Student: What is the target, and where does the binder sit?

Tutor: It is a pyridoxamine 5'-phosphate oxidase family protein from a Schekmanbacteria bacterium. The site spans a helix and a neighbouring strand that runs into a loop.

Student: The target sequence is MIELNEEVKKLLKDKSSIKILATIDEKGYPHVVIKDSMTVLETGEIAYAEDLDSSISNKNMVRSIWFDKPVSINVSKGNESYQIKGRPKKCIITGPLFKEFLLRERERTNNKADIQSVWIISAEELRNQNRELRRDEEWKKRPYFNIHLDRLKK

The starting 67-residue minibinder is GENDSPEAMAELFDYINRLYQLSMRKLRREAKKEGKDNEEIDIAELKEKYQKYILSEIKAAVEKLKQ

Folding the sequences together gives this model.
């Protein structure tokens, strides 16, 4: 498990961030879904609550943990964007952490939420996907693209 | 073997998913009934047990067909 930096941890804890879970189905197709409850734990692991028994992402997470297959996460807000590659490690159905997520989701949904489980994901790779940062890096590596475009203005 | 076909693997995986869902409900209910819902239960730790159970059920079904 890699250590996530404080910027990524802050973004994961931010309730206004978009958090997308990407999994692979049985046919090898990607599936993506927003997981609003996703956050980072004090252990440095990533966690989210699963609230639907019939969730496609839940089926894919079960496949991933059984076969030790990776999943991917995007967390973004404004220009900030990160991809986190990892693997599911636990599926918790009781205990203090489960109750913490249950209470948080019930508060968020005015006591209407029920959760089925909490998935724990271990991070293995981090990629900064900030568009402005990547554009600046490409310019430094290949400045002739801009010079080439200027010649096309003739 | 014969169970390595894409169709057989899909059926096994569907069974594993169903087993996870049923086990979650049963284990959570039992923990609440016993007052142990403050203890963490990680259902993913049941992987090895469920694999052995699935294999035993397949073997039993095959033996019945031979009779």
């Amino acid at each position: 498990m890699i250590e996530l930096n404080e910027e990524v941890k802050k973004l994961l804890k931010d309730k206004s961030s978009i958090k997308i879970l990407a999994t692979i189905d049985e046919k090898g197709y990607p599936h993506v879904v927003i997981k609003d409850s996703m956050t980072v734990l004090e252990t440095g692991e990533i966690a989210y609550a699963e609230d639907l028994d019939s969730s496609i992402s839940n089926k894919n997470m079960v496949r991933s943990i059984w076969f030790d297959k990776p999943v991917s996460i995007n967390v973004s807000k404004g220009n900030e964007s990160y991809q986190i590659k990892g693997r599911p490690k636990k599926c918790i159905i009781t205990g203090p952490l489960f109750k913490e997520f249950l209470l948080r989701e019930r508060e968020r949904t005015n006591n209407k939420a029920d959760i089925q489980s909490v998935w724990i994901i271990s991070a293995e790779e981090l990629r900064n996907q900030n568009r402005e940062l990547r554009r600046d890096e490409e310019w430094k590596k290949r400045p002739y693209f801009n010079i080439h475009l200027d010649r096309l203005k003739k | 073997g014969e169970n390595d076909s894409p169709e057989a693997m899909a059926e096994l995986f569907d069974y594993i998913n169903r087993l996870y869902q049923l086990s979650m409900r049963k284990l959570r209910r039992e923990a609440k009934k016993e007052g142990k819902d403050n203890e963490e239960i990680d259902i993913a730790e049941l992987k090895e047990k469920y694999q052995k159970y699935i294999l035993s059920e397949i073997k039993a079904a095959v033996e019945k067909l031979k009779q």

How do they meet?

Tutor: The binder's first helix lies against target Val62, Trp66 and Phe67, while its loop and the start of its second helix follow target Lys90 to Gly95. Every structure and binding outcome here is a prediction from modelling, not a measurement.

Student: With that design as the baseline, characterise the outcome of I16N+N17I.

Tutor: Binding is predicted to be impaired. Binder Ile16 originally rests on target Trp66, and Asn17 on Lys59 and Val62, but the variant has no reliable placement. Putting a polar amide against an aromatic ring may be costly, though the two swaps cannot be separated.

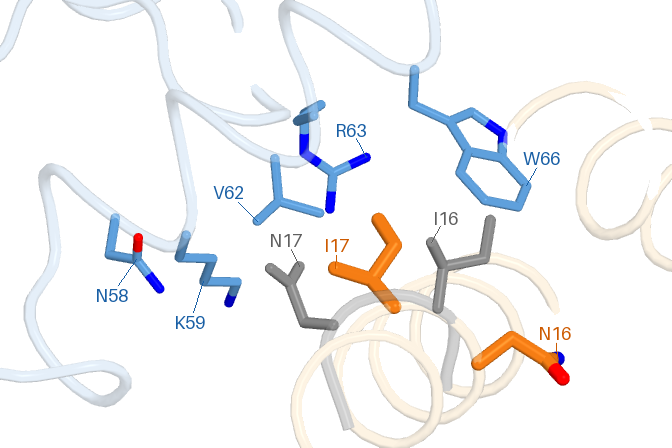
I16N+N17I near target Lys59, Val62 and Trp66, with old side chains gray, new ones orange and target residues blue. Throughout, dashed lines are the polar contacts of just the one model drawn; the discussion ignores those that don't recur across predictions.

Student: With F13L, would the binder hold the target more firmly?

Tutor: No, about as firmly as before in the model. Leucine keeps the phenylalanine's contacts with target Arg63 and Phe67 and also reaches Glu26. The ring at this first-helix position seems dispensable, and the baseline stays.

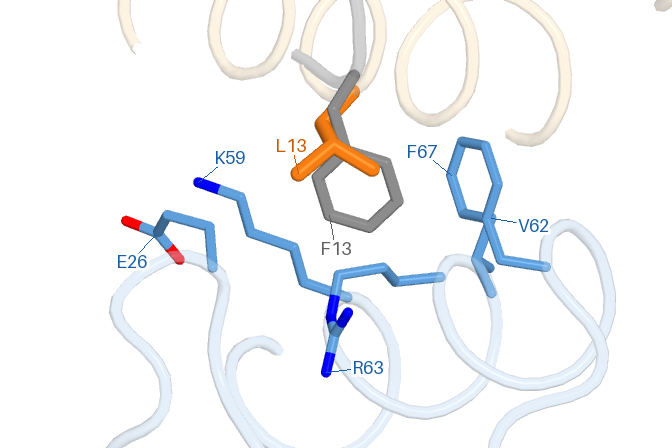
F13L beside target Glu26, Arg63 and Phe67.

Student: Does A44S weaken or strengthen the association?

Tutor: It is predicted to strengthen it, and becomes the baseline. Near the start of the second helix, serine touches target Ile65 just as alanine does, while binder Asp42 gains contact with target Ile92. The hydroxyl forms no evident bond to the target, so a subtle settling of the adjacent loop is only a guess.

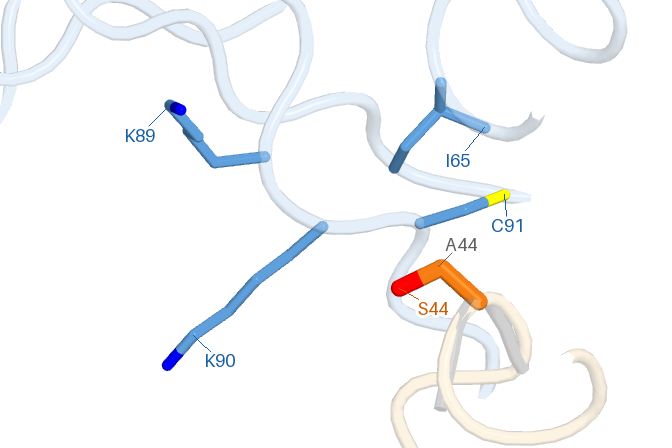
A44S with target Ile65, Lys90 and Cys91.

Student: Predict the effect of F13S on complex formation.

Tutor: Complex formation is predicted to be favoured, so Ser13 is carried forward. Phenylalanine lies against target Glu26, Arg63 and Phe67, whereas serine only grazes the first two. Binder Asp14 gains a salt bridge to target Lys59 as Glu40 loses one to Lys90. That exchange does not clearly explain the gain.

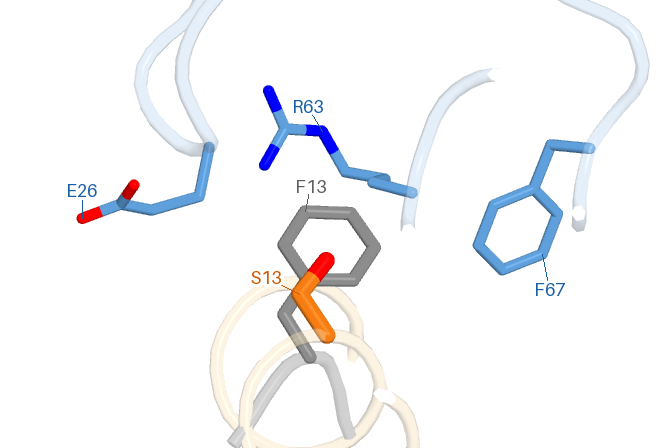
F13S facing target Glu26, Arg63 and Phe67.

Student: How does A10I look for binding?

Tutor: Unremarkable, with predicted binding essentially unchanged. In the first helix, alanine only brushes target Glu26, while isoleucine leans on both Glu26 and Lys27. Extra hydrocarbon beside these charged residues seems to offer little, and Ala10 stays.

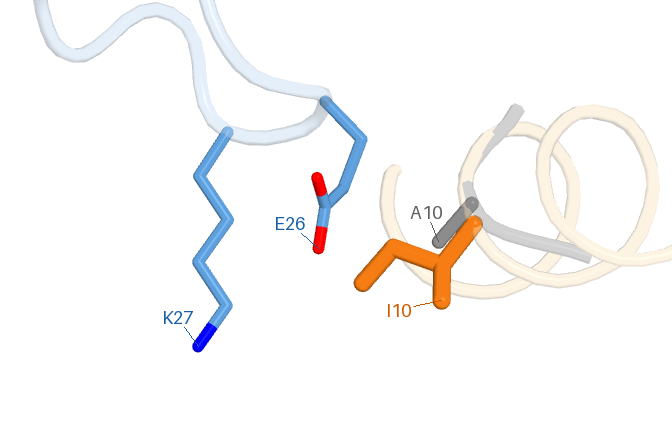
A10I next to target Glu26 and Lys27.

Student: How would S13E+D42L change the interaction?

Tutor: It would greatly weaken it, the model suggests, leaving no dependable pose. In the baseline, Ser13 hardly meets the target, but loop residue Asp42 touches target Lys90 and Ile92 and hydrogen-bonds to the Cys91 backbone. Leucine's side chain cannot make that bond, and Glu13 brings a negative charge near target Glu26. This pair alone cannot tell us which matters.

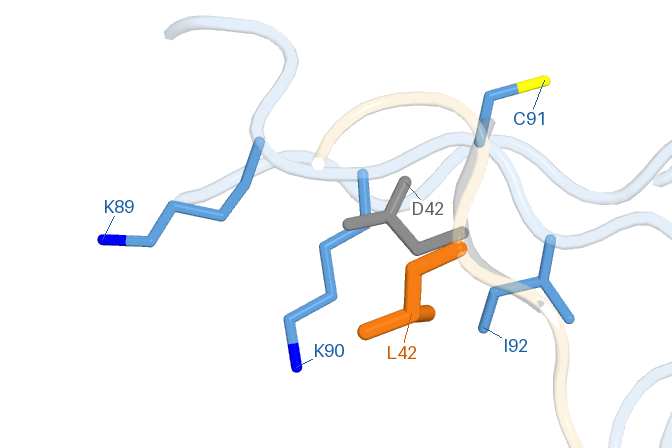
D42L beside target Lys90, Cys91 and Ile92.

Student: Characterise the outcome of I43Q.

Tutor: Predicted binding is severely impaired. Ile43 opens the second helix, nestling against target Cys91 and Ile93. Glutamine keeps the backbone hydrogen bond to Cys91 and the contact with Ile93, but loses the packing against Cys91. Binder Asp14 and Gln21 also lose their bonds to target Lys59 and Gln116. A polar amide probably suits this nonpolar spot badly.

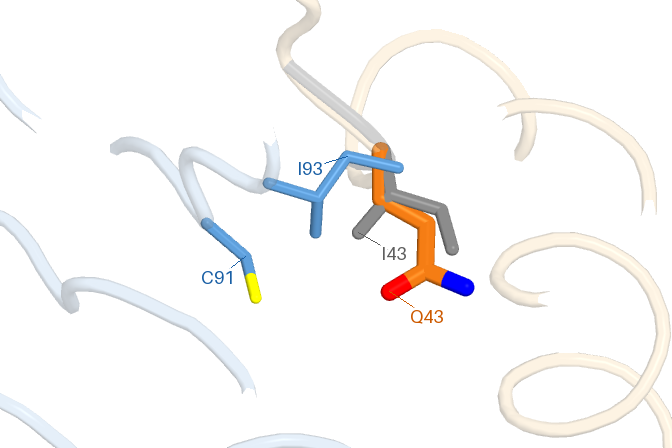
I43Q against target Cys91 and Ile93.

Student: Would L19M give a firmer hold?

Tutor: No, the computed hold is about the same. Neither leucine nor methionine makes lasting target contact from this first-helix position in these models. Binder Glu40 regains its salt bridge to target Lys90 without evident benefit, so Leu19 remains.

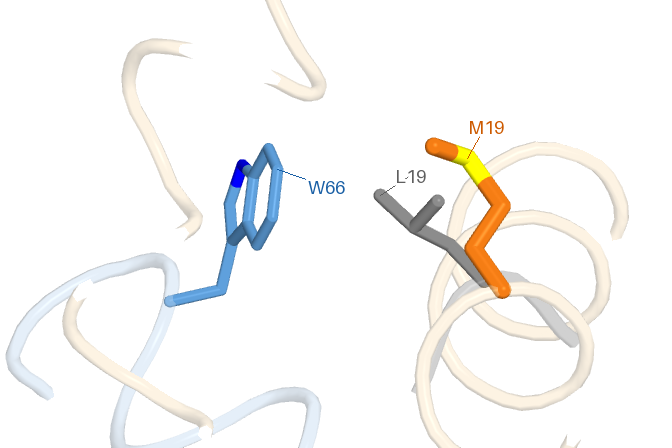
L19M near target Trp66.

Student: Does E39Y weaken or strengthen the association?

Tutor: It does neither appreciably, by prediction. This loop residue hydrogen-bonds to target Thr94 through its backbone, which tyrosine does as readily as glutamate. That probably explains why such a different side chain is tolerated. The baseline keeps Glu39.

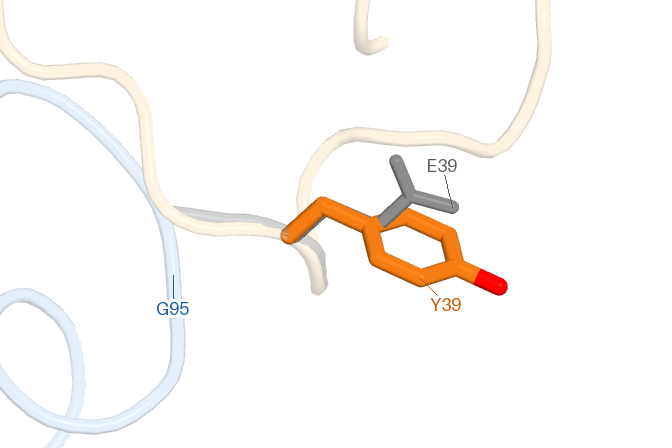
E39Y near target Gly95.

Student: What does S13H do to complex formation?

Tutor: It is predicted to leave it largely unaffected, so Ser13 stays. Histidine restores the fuller contact with target Glu26, Arg63 and Phe67 that serine lacks. Since it fares like serine, while phenylalanine fares worse, size alone cannot explain this position. Polarity may be what helps on this partly charged surface.

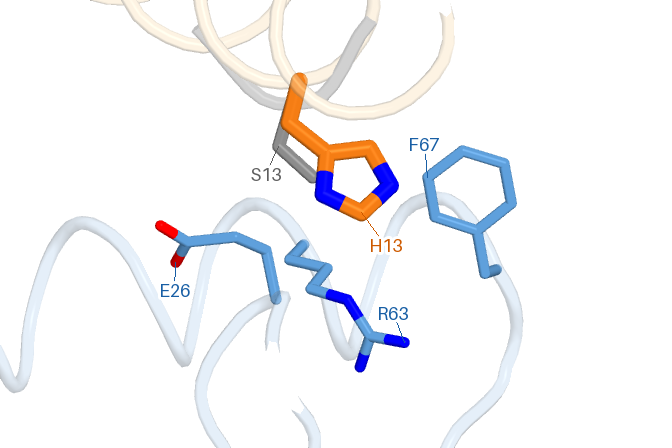
S13H with target Glu26, Arg63 and Phe67.

Student: How does D42L look on its own?

Tutor: Very poor; predicted binding deteriorates sharply, and the binder finds no trustworthy placement. This swap is enough to produce a collapse like that of the earlier pair, leaving S13E unjudged. The likely cost is the aspartate's hydrogen bond to the target Cys91 backbone, and perhaps its negative charge near Lys90. Aspartate just before a helix can also cap it, which leucine cannot.

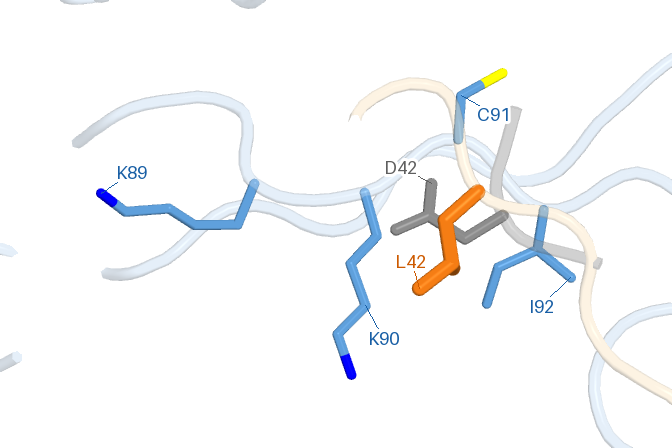
D42L alongside target Lys89, Lys90, Cys91 and Ile92.

Student: How would Y20F+L46I change the interaction?

Tutor: It would strengthen it, according to the model, and both swaps enter the baseline. In the first helix, Phe20 keeps tyrosine's contacts with target Val62 and Trp66 and adds Ile65. In the second, Ile46 skims Trp66, where leucine has no consistent contact. Shedding the hydroxyl may suit this hydrophobic patch, but neither swap can be credited separately.

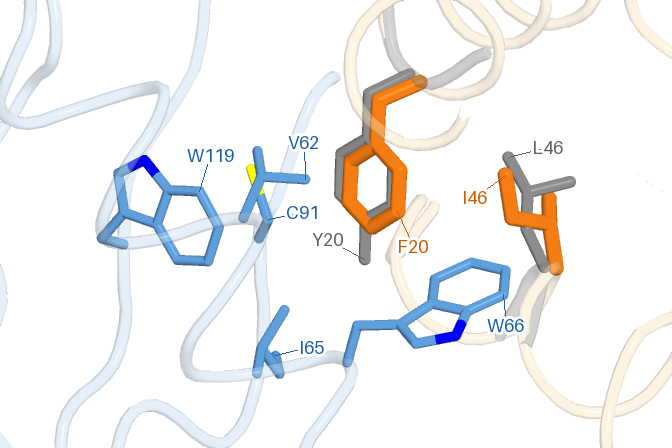
Y20F+L46I around target Val62, Ile65 and Trp66.

Student: Characterise the outcome of S13N+F20V.

Tutor: Binding is predicted to be badly impaired, with no convincing pose. Ser13 only grazes target Arg63 in the baseline, whereas Phe20 spans Val62, Ile65 and Trp66. Valine is probably too short to cover that patch and is a poorer helix former, though a contribution from Asn13 cannot be excluded.

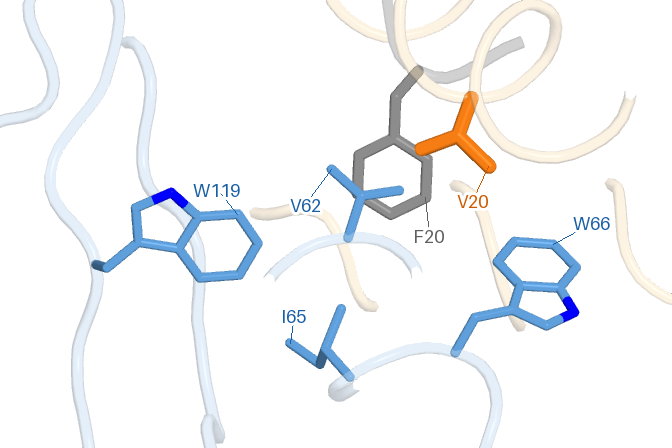
F20V facing target Val62, Ile65 and Trp66.

Student: Would the binder hold on more firmly with I43H?

Tutor: No, much less firmly in the prediction. Histidine keeps the backbone bond to target Cys91, adds a side-chain bond there, and touches Ile65 and Lys90, but gives up Ile93. Binder Leu12, Leu19 and Phe20 also lose their baseline contacts with target Phe67, Trp66 and Ile65, respectively. Together with glutamine, this suggests that the spot needs a snug aliphatic side chain, which extra polar bonding cannot replace.

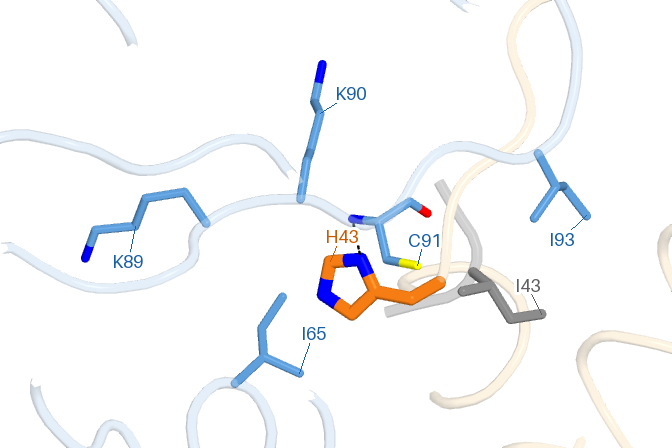
I43H among target Ile65, Lys90, Cys91 and Ile93.

Student: Does L19I+N38S weaken or strengthen the association?

Tutor: It weakens the predicted association. Ile19 fails to keep leucine's contact with target Trp66. In the loop, Ser38 loses asparagine's hydrogen bond to target Lys99 and only brushes Gly95 and Pro96. Either loss could be responsible.

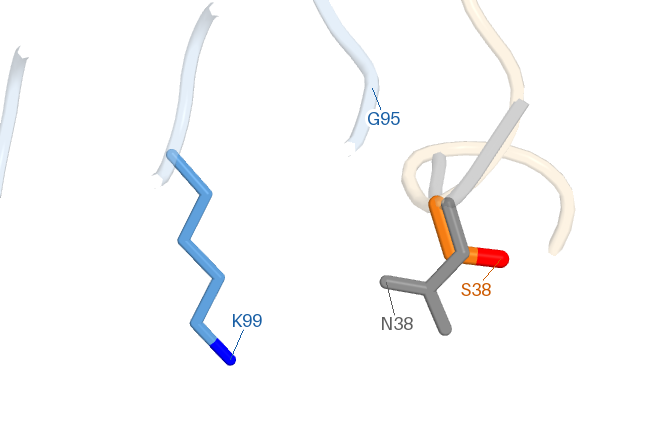
N38S near target Gly95 and Lys99.

Student: Predict the effect of E39S+E40D on complex formation.

Tutor: Complex formation is predicted to be disfavoured. Ser39 loses the backbone bond to target Thr94. The shorter Asp40 still touches target Ile92, but trades the Lys90 salt bridge for a bond to the Leu97 backbone. Binder Asp37 and Asn38 also lose their bonds to target Gly95 and Lys99. The loop seems to shift, though which swap drives that is unclear.

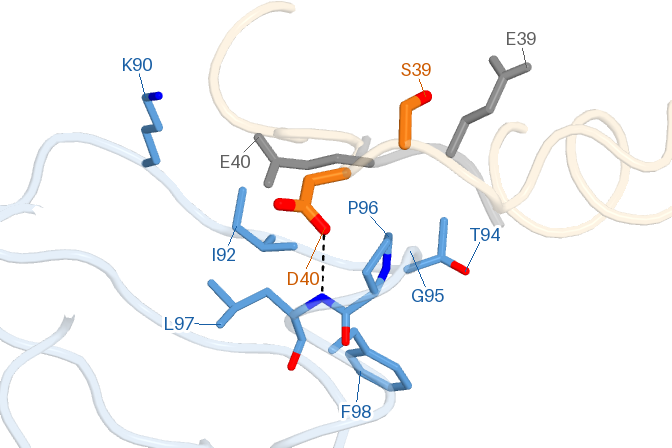
E39S+E40D along target Lys90, Ile92, Thr94, Gly95 and Leu97.

Student: How does L19A look for binding?

Tutor: Poor; computed binding deteriorates. Leu19 rests on target Trp66 in the present baseline, and alanine makes no lasting contact. Methionine is tolerated in the earlier baseline, so a long hydrophobic side chain seems useful here, whether for reaching Trp66 or for supporting the binder's own helices.

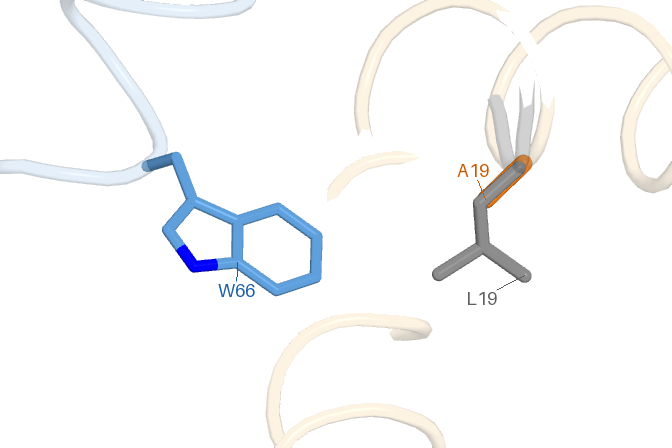
L19A beside target Trp66.

Student: How would N17Y change the interaction?

Tutor: It is expected to strengthen it, and Tyr17 joins the baseline. Tyrosine keeps asparagine's contacts with target Lys59 and Val62 and extends to Asn58, while binder Asp14 regains its salt bridge to Lys59. The broad ring plausibly covers more of the target helix, with a hydroxyl that tolerates polar surroundings. Isoleucine appears here only alongside I16N, so it offers no clean comparison.

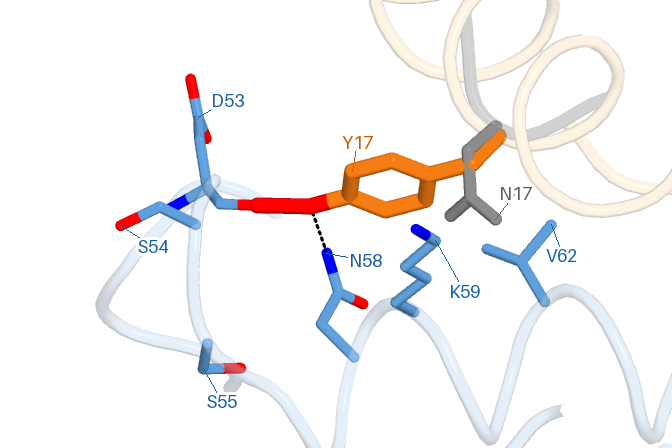
N17Y against target Asn58, Lys59 and Val62.

Student: Which design comes out best overall?

Tutor: The one carrying F13S+N17Y+Y20F+A44S+L46I, which is predicted to bind far better than the start, with a confidently modelled interface. Its sequence is GENDSPEAMAELSDYIYRLFQLSMRKLRREAKKEGKDNEEIDISEIKEKYQKYILSEIKAAVEKLKQ

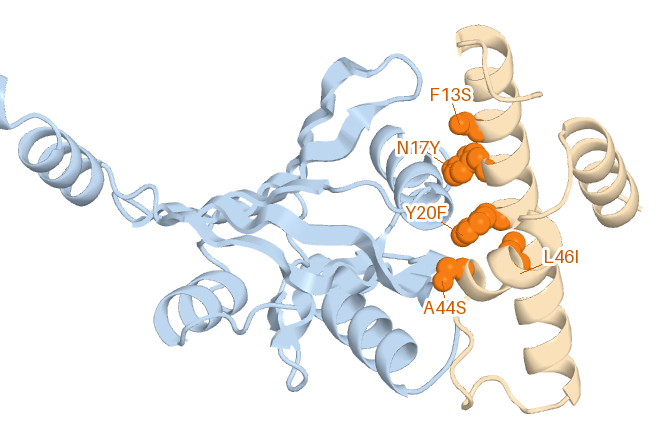
The whole final complex, with the target pale blue, the binder pale orange and side chains that differ from the start as orange spheres.

Student: So what does this target want from a binder?

Tutor: The predictions favour hydrophobic cover for the target helix from Val62 to Phe67. Binder Tyr17 and Phe20 supply aromatic rings, flanked by Ile16 and a long nonpolar residue at 19. Phe20 has its support only in combination with Ile46.

Along the target strand, they favour backbone pairing from binder Ile41 and Ile43, with Asp42 bonding to the Cys91 backbone and the aliphatic side chain of Ile43 against Cys91 and Ile93. Serine is preferred to alanine at 44. Position 13 does well with serine or histidine, while 10 and 39 accept larger side chains without gain.

The clearest things to avoid are leucine at 42, glutamine or histidine at 43, and alanine at 19. Paired swaps also caution against a polar residue at 16, a small one at 20, and shortening the loop side chains at 38 to 40. More contact alone does not ensure better predicted binding; the side chain has to suit the surface it meets.